# Fitting a nanobody to a DUF2384 protein

How can one binder hold both a helical surface and the loop at the end of a protein chain? This site on a bacterial DUF2384 domain-containing protein mixes hydrophobic side chains, which favor burial, with glutamates and exposed backbone groups, which need water or polar partners. All structures and binding outcomes here come from computation, not from measurement.

Target sequence: MANIDVPASAFTDTAEFIDTARKGVAGKVVKQAVDVFGQRELFVRLVGVSSANLHRVYQRKALGPTQSEALLDVLRVFSRASTALGGLDVAREWLDTPLPALGGERPLELCDTFGGRRLVRDAIARIEYGEFP

Starting nanobody: QVQLVESGGGLVQAGGSLRLSCAASGYTSRIIGMGWYRQAPGKERELVAGIRFAGSRKYYADSVKGRFTISRDNAKNTVYLQMNSLKPEDTAVYYCAAMTFNGGKFDYWGQGTQVTVSS

Backbone model:
Amino acid sequence: MANIDVPASAFTDTAEFIDTARKGVAGKVVKQAVDVFGQRELFVRLVGVSSANLHRVYQRKALGPTQSEALLDVLRVFSRASTALGGLDVAREWLDTPLPALGGERPLELCDTFGGRRLVRDAIARIEYGEFP
Amino acid sequence: QVQLVESGGGLVQAGGSLRLSCAASGYTSRIIGMGWYRQAPGKERELVAGIRFAGSRKYYADSVKGRFTISRDNAKNTVYLQMNSLKPEDTAVYYCAAMTFNGGKFDYWGQGTQVTVSS
């Protein structure tokens, strides 16, 4: 993920994902994610602060393990969407588009919870393995 | 909405070649893949070739591998099917189809173009 300071191996290696979450992701990664994807209010909900306090999160040396795991999981979903759709620009548009497969919800609206991200992953899989691989 | 227009069909002798074109117009920014289906009289429609725009991944039915090539003009939302070494068994109506990021299924279809391969 360009311009986001998380090693790509943290998204593909389960042990490294877990270790990174337990050690804590730096708060600057939240700012980087907002800069890359927009969608500031998603990250507000994801880290569990007020909108006015998000900049304080940016300054933390490490997020708590729960916040870090959630942030890494969202970034992993967004990375998978980008690969499946052919780039970051089309993925950003997809994340913000109401989809019939999601009951008219936008994928980004579902990404603040684990269950919602599972639904978004299912939608990505339908794209990846639809009419032909 | 997306509109698909096929061209390039016709009559050709066995062993000959044809190139089909499919131009997509309308709201094309969300197209993530395109493909060609064919349907012969009395037969079910079959996927002949497909291309995913992500990574330019290609699919071919076994019956056409090595003879047909799908390609894309990245600038024009146009895909081509180069059909070489044509056989009478390739005679069919060929349909262009497109999938958008709403799902992994072909949601948009052209009207079809006839390909007839004479022996």

Numbering runs sequentially along each chain, with no antibody scheme. Every replacement is in the nanobody, and target residues are marked as such. Each mutant is made from and compared with the template, the best design so far.

## CDR2 and CDR3 against the helices and tail

Q: In CDR3, F101 rests against target V90, E93, W94 and T97, and its backbone hydrogen-bonds to that tryptophan. In CDR2, A54 grazes target T83 through G86. What does A54L/F101L do?

A: It is predicted to weaken binding greatly, and the template stays. The model cannot place this mutant reliably. Leucine may fill the helical patch less well than a broad aromatic ring, but added bulk at position 54 could also be responsible.

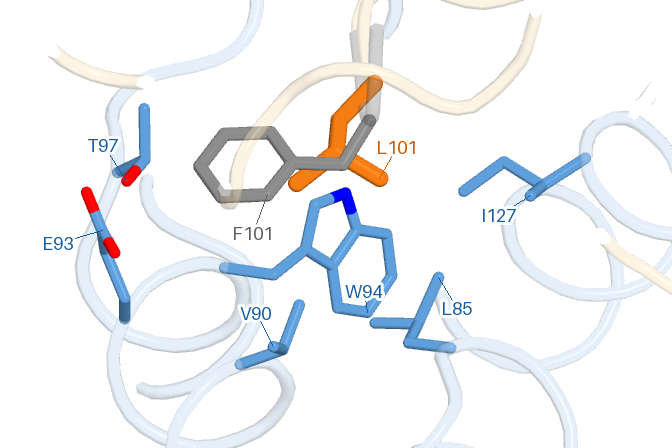
F101L is shown with the old side chain gray, the new one orange, and target residues including V90, E93 and W94 blue. These views use one predicted model apiece and draw its polar contacts as dashes; the description keeps to bonds found in a majority of the models.

Q: F106 in CDR3 lies against E131 and F132 in the target's C-terminal tail. How does F106L fare?

A: Predicted binding is about the same, so the template is kept. Leucine touches the same residues, although the contacts of I32 with target I127 and Y59 with target F132 lapse. Position 106 apparently does not require an aromatic ring.

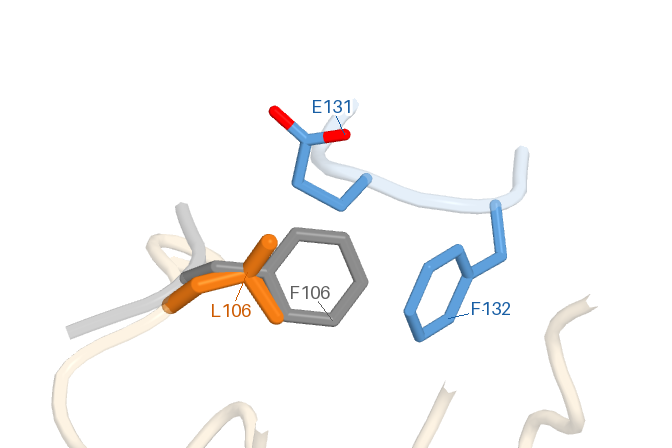
F106L is shown beside target E131 and F132.

Q: I51 in CDR2 only brushes target F132, while F101 covers the patch around target W94. What follows from I51K/F101L?

A: This is a far poorer predicted binder and is dropped. No dependable pose emerges. The recurrence of F101L casts suspicion on it, but position 51 usually faces a nanobody's core, where a charge could also be costly.

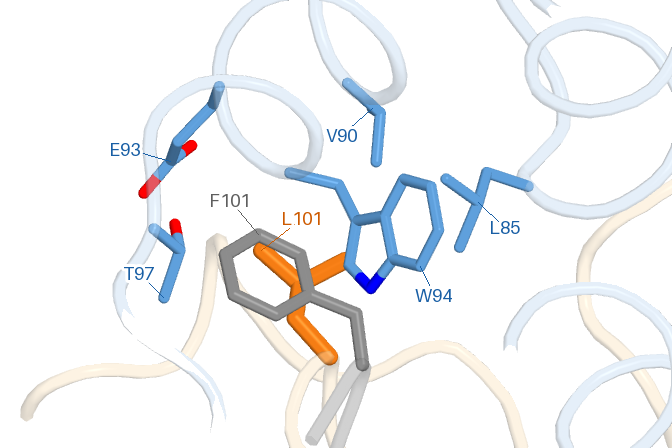
F101L is shown among target L85, V90, E93, W94 and T97.

Q: R57 in CDR2 hydrogen-bonds to the backbone of P133, the target's last residue. What is expected of R57V?

A: It is expected to hurt, and arginine stays. Valine merely skims target F132, while L47 and Y59 lose their packing on that ring and R52 loses its bond to that residue's backbone. A long, positive side chain probably helps position the acidic tail in a way valine cannot.

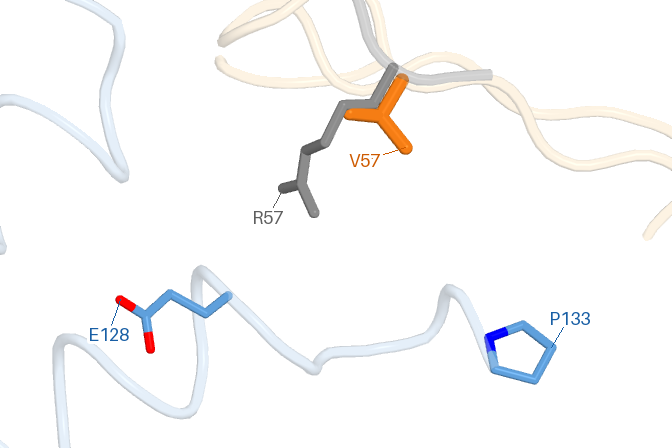
R57V is shown with target E128 and P133.

Q: K105 in CDR3 makes only glancing contact with target E131. What happens when K105E reverses its charge?

A: The replacement is predicted to strengthen binding, and this mutant becomes the template. The pose shifts, with E105 scarcely touching target P133. Framework Y37 trades its hydrogen bond to target E131 for one to the backbone of target P133. R52 gains backbone bonds to target R126 and G130 while releasing that to target F132. With so little direct contact from glutamate, the benefit may come from this reseating.

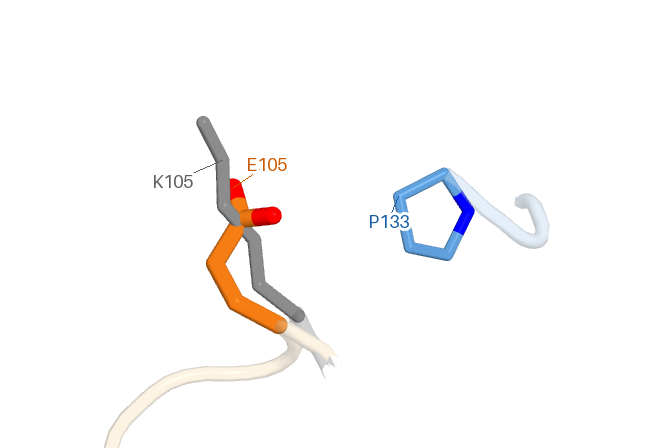
K105E is shown near target P133, with the old binder laid onto the new pose.

Q: Y59 in CDR2 leans on target F132, and F101 now touches target L85 as well as its earlier partners. How does Y59V/F101N compare?

A: By the model it is much less likely to bind, so the template stands. It has no trustworthy pose. Polar asparagine seems a poor match for a largely hydrophobic patch, though the effects of removing the two rings cannot be separated.

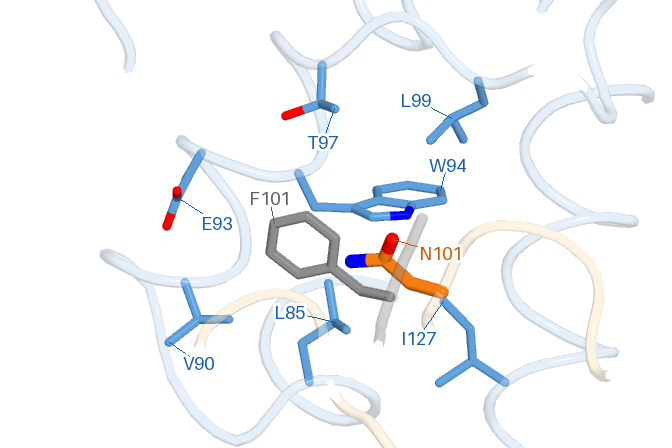
F101N is shown with target residues including L85, V90, W94 and I127.

Q: G104 has only marginal contact with target P133, while F106 sits against target F132 and P133. What does G104L/F106M do?

A: It gives a better predicted binder, and both replacements are carried forward. L104 reaches target P100, A101 and R126, and M106 keeps the old ring's partners. Elsewhere, Y27 gains a hydrogen bond to target E93, and N102 meets target P100. Leucine plausibly helps by covering surface that glycine could not reach, but neither replacement is tested alone.

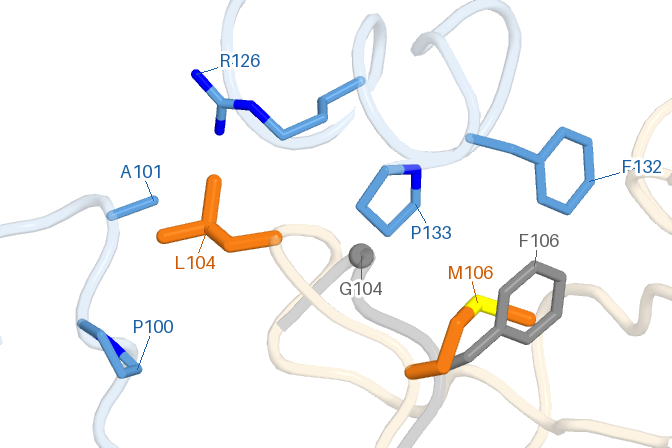
G104L/F106M is shown with target P100, A101, R126, F132 and P133.

Q: F101 contacts target L85, V90, E93, W94 and T97, and M106 contacts target F132 and P133. What is the effect of F101I/M106I?

A: The mutant is far inferior by the score and is set aside. I106 keeps the same partners, but I101 no longer reaches target L85 or V90. This suggests that position 101 needs reach and shape as well as hydrophobicity, although branching at 106 may contribute.

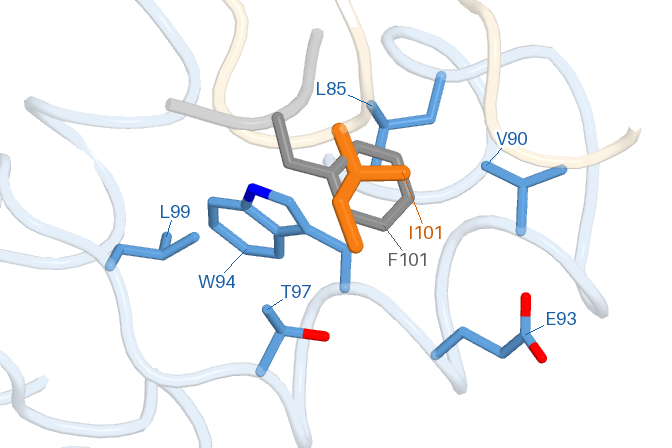
F101I is shown against target residues including L85, V90, E93 and W94.

## The tail backbone and the neighboring target loop

Q: R52 in CDR2 hydrogen-bonds to the backbone of target R126, I127, G130 and E131, and lies against target G130 and F132. How does R52K fare?

A: It is predicted to weaken binding, so R52 remains. Lysine keeps the bonds to target I127 and G130 but loses those to target R126 and E131. Since the charge is unchanged, the likely difference is arginine's flat guanidinium group, which can engage backbone carbonyls in several directions.

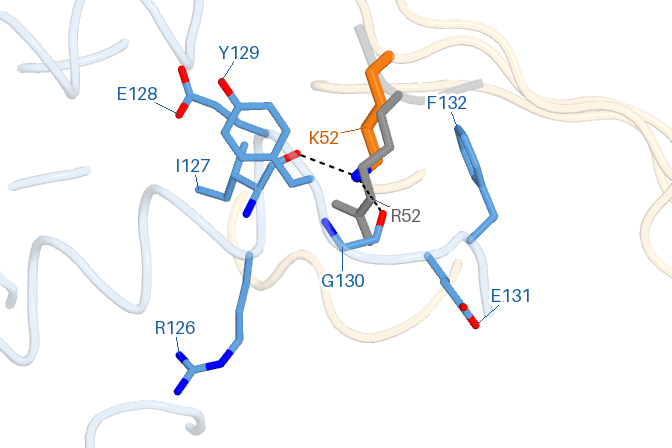
R52K is shown along target R126 through F132.

Q: N102 in CDR3 rests on target P100. What does N102K change?

A: Predicted binding hardly moves, and the template is retained. Lysine contacts target T97 instead, and the backbone of F101 regains its bond to target W94. The exchange of contacts appears roughly even.

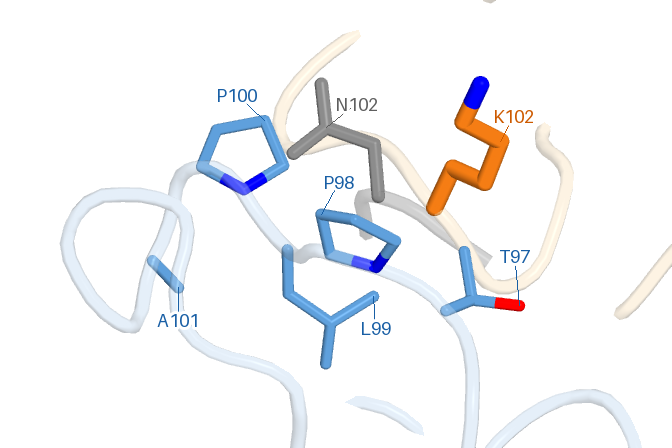
N102K is shown beside target T97 through A101.

Q: I51 lightly touches target F132, as E105 does target P133. What is expected of I51P/E105Y?

A: The pair is expected to hurt badly and is not kept. Y105 finds target P100, while P51 stays marginal. However, neighboring R52 loses its backbone bonds to target R126 and I127, and A54 leaves target E128. Proline may distort the start of CDR2, and losing the negative charge at 105 may also matter.

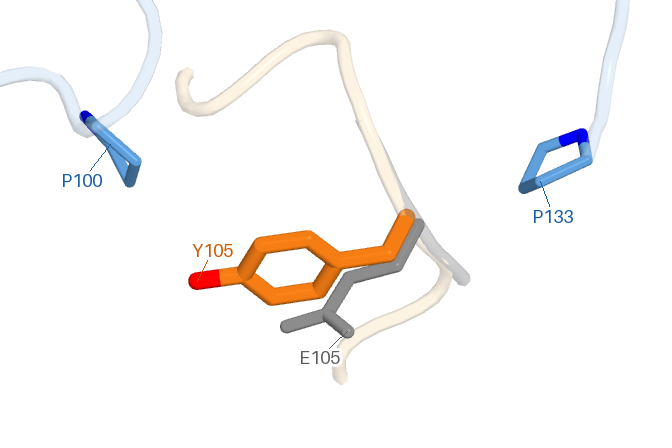
E105Y is shown with target P100 and P133.

Q: A54 now sits against target A84 and E128, and F101 occupies the helical patch around target W94. What comes of A54V/F101K?

A: The result is a much poorer predicted binder, leaving the template unchanged. The model settles on no convincing complex. Burying lysine's charge among hydrophobic residues is a plausible cost, though valine could also crowd its neighbors.

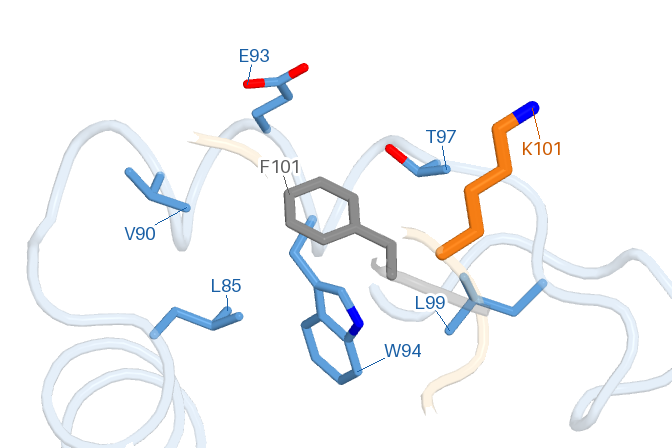
F101K is shown near target L85, V90, E93 and W94, with the mutant laid onto the template's pose.

Q: R52 bonds to the backbone of target R126, I127, G130 and E131, while E105 just grazes target P133. How does R52K/E105R compare?

A: It is far inferior by the score and is discarded. K52 makes the same reduced contacts as before, and R105 hardly touches the target. Because R52K alone costs less on this template, E105R appears to add harm. That fits the earlier preference for glutamate over lysine, although direct contacts do not explain it.

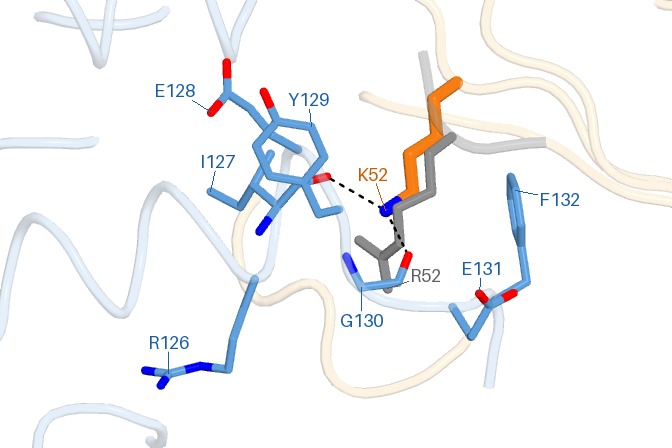
R52K is shown with the target segment from R126 to F132.

## CDR1 and the residues around the tail

Q: Y27 in CDR1 hydrogen-bonds to target E93, and Y59 presses against target F132. What does Y27A/Y59L do?

A: By the model it is about as likely to bind, and the template keeps both tyrosines. A27 has no lasting target contact, while L59 still meets target F132. The hydrogen bond seems dispensable, perhaps because water can replace it, and leucine seems adequate at 59.

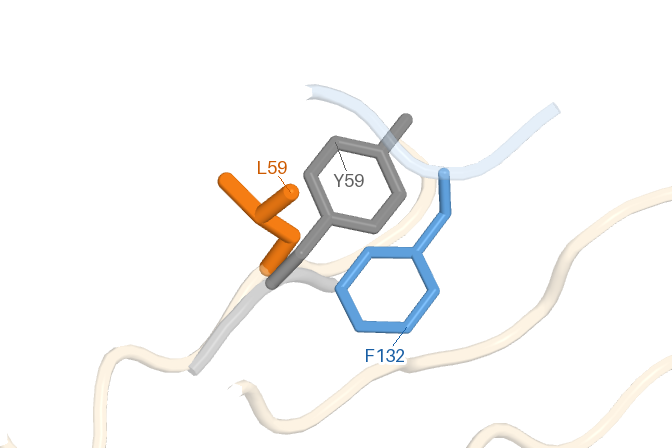
Y59L is shown next to target F132.

Q: I32 in CDR1 lies on target I127, and G50 in CDR2 is just within reach of target F132. What follows from I32N/G50R?

A: The pair is predicted to weaken binding sharply and is not adopted. There is no reliable pose to inspect. Asparagine may sacrifice a hydrophobic contact, arginine may overfill the space beside the target's ring, or both.

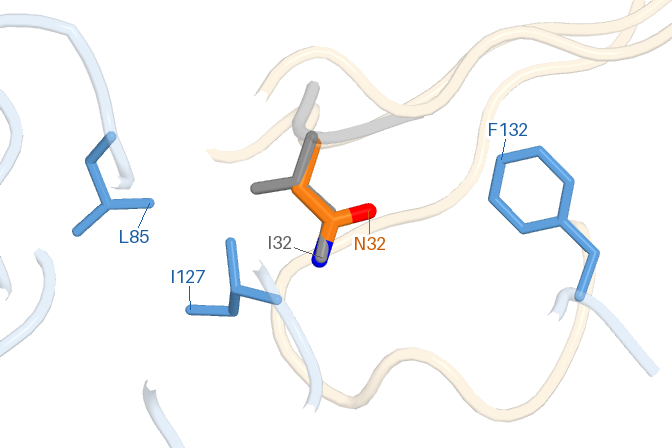
I32N is shown with target L85, I127 and F132.

Q: G55 in CDR2 has no consistent target contact, while M99 in CDR3 rests against target P133. How does G55S/M99E fare?

A: It is superior by the score and becomes the template. S55 hydrogen-bonds to the backbone of target E128 and lies against target Y129, whereas E99 only brushes target P133. R52 gains contact with target E128 but gives up its backbone bonds to target R126 and I127. Serine's added hold on the tail is a plausible explanation, but its share cannot be separated from glutamate's.

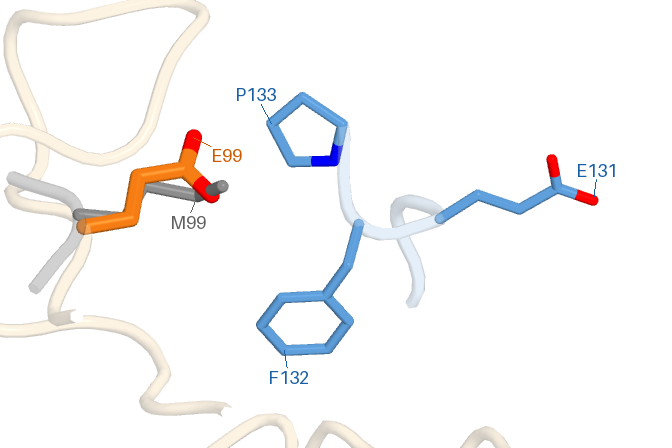
M99E is shown near target E131, F132 and P133.

Q: R52 now lies against target E128, Y129 and F132 and bonds to the backbone of target G130 and E131. What does R52K do in this setting?

A: It is expected to hurt, and arginine is retained. Lysine bonds to target G130 and touches target G130 and F132, but loses the other partners. The guanidinium group again seems better able to span the tail.

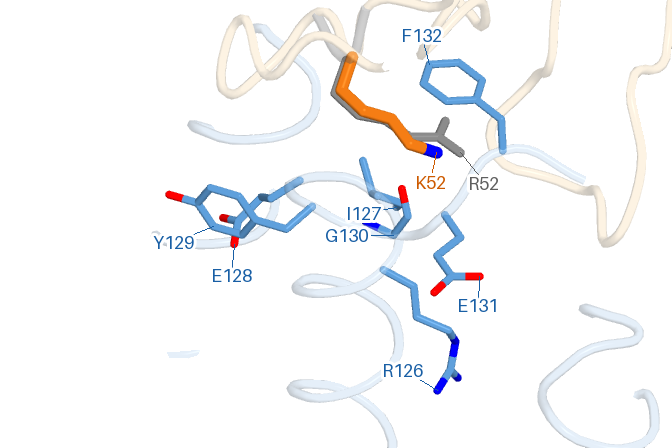
R52K is shown beside target residues including E128, Y129, G130, E131 and F132.

## The whole interface

The best design carries G55S/M99E/G104L/E105 in place of the original residues at those positions, together with F106M, and is a far better predicted binder than the starting nanobody.

Final sequence: QVQLVESGGGLVQAGGSLRLSCAASGYTSRIIGMGWYRQAPGKERELVAGIRFASSRKYYADSVKGRFTISRDNAKNTVYLQMNSLKPEDTAVYYCAAETFNGLEMDYWGQGTQVTVSS

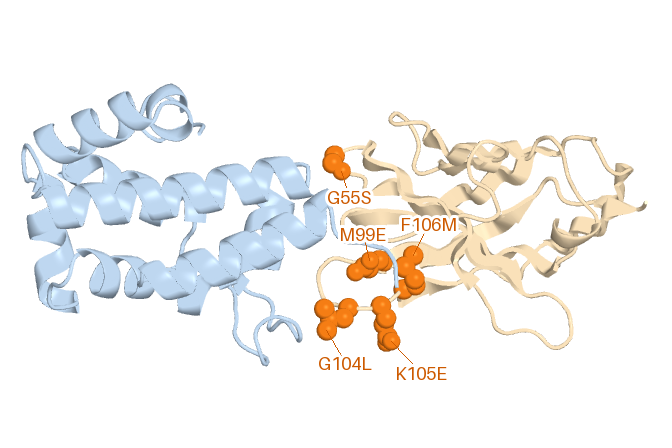
The final complex is shown with the target pale blue, the binder pale orange, and side chains that differ from the start as orange spheres.

The predictions favor hydrophobic cover for the helices and hydrogen-bond donors for the tail. Binder position 52 prefers arginine to lysine in both settings tested. Position 101 appears to want phenylalanine, spanning target L85, V90, E93, W94 and T97. Every mutant that replaces it is a far poorer predicted binder, although each carries a second change.

Around these, binder L47, Y59 and M106 surround target F132, with leucine tolerated at 59 and 106 where tried. R30 pairs with target E93, I32 covers target I127, and Y37 bonds to the backbone of target P133. The predictions also favor arginine over valine at 57, glutamate at 105, leucine at 104 together with M106, and serine at 55 together with E99.

They argue against smaller, polar or charged replacements at 101 and a positive charge at 105. With less certainty, since the replacements come in pairs, they also disfavor a polar residue at 32, added bulk at 50 or 54, and lysine or proline at 51.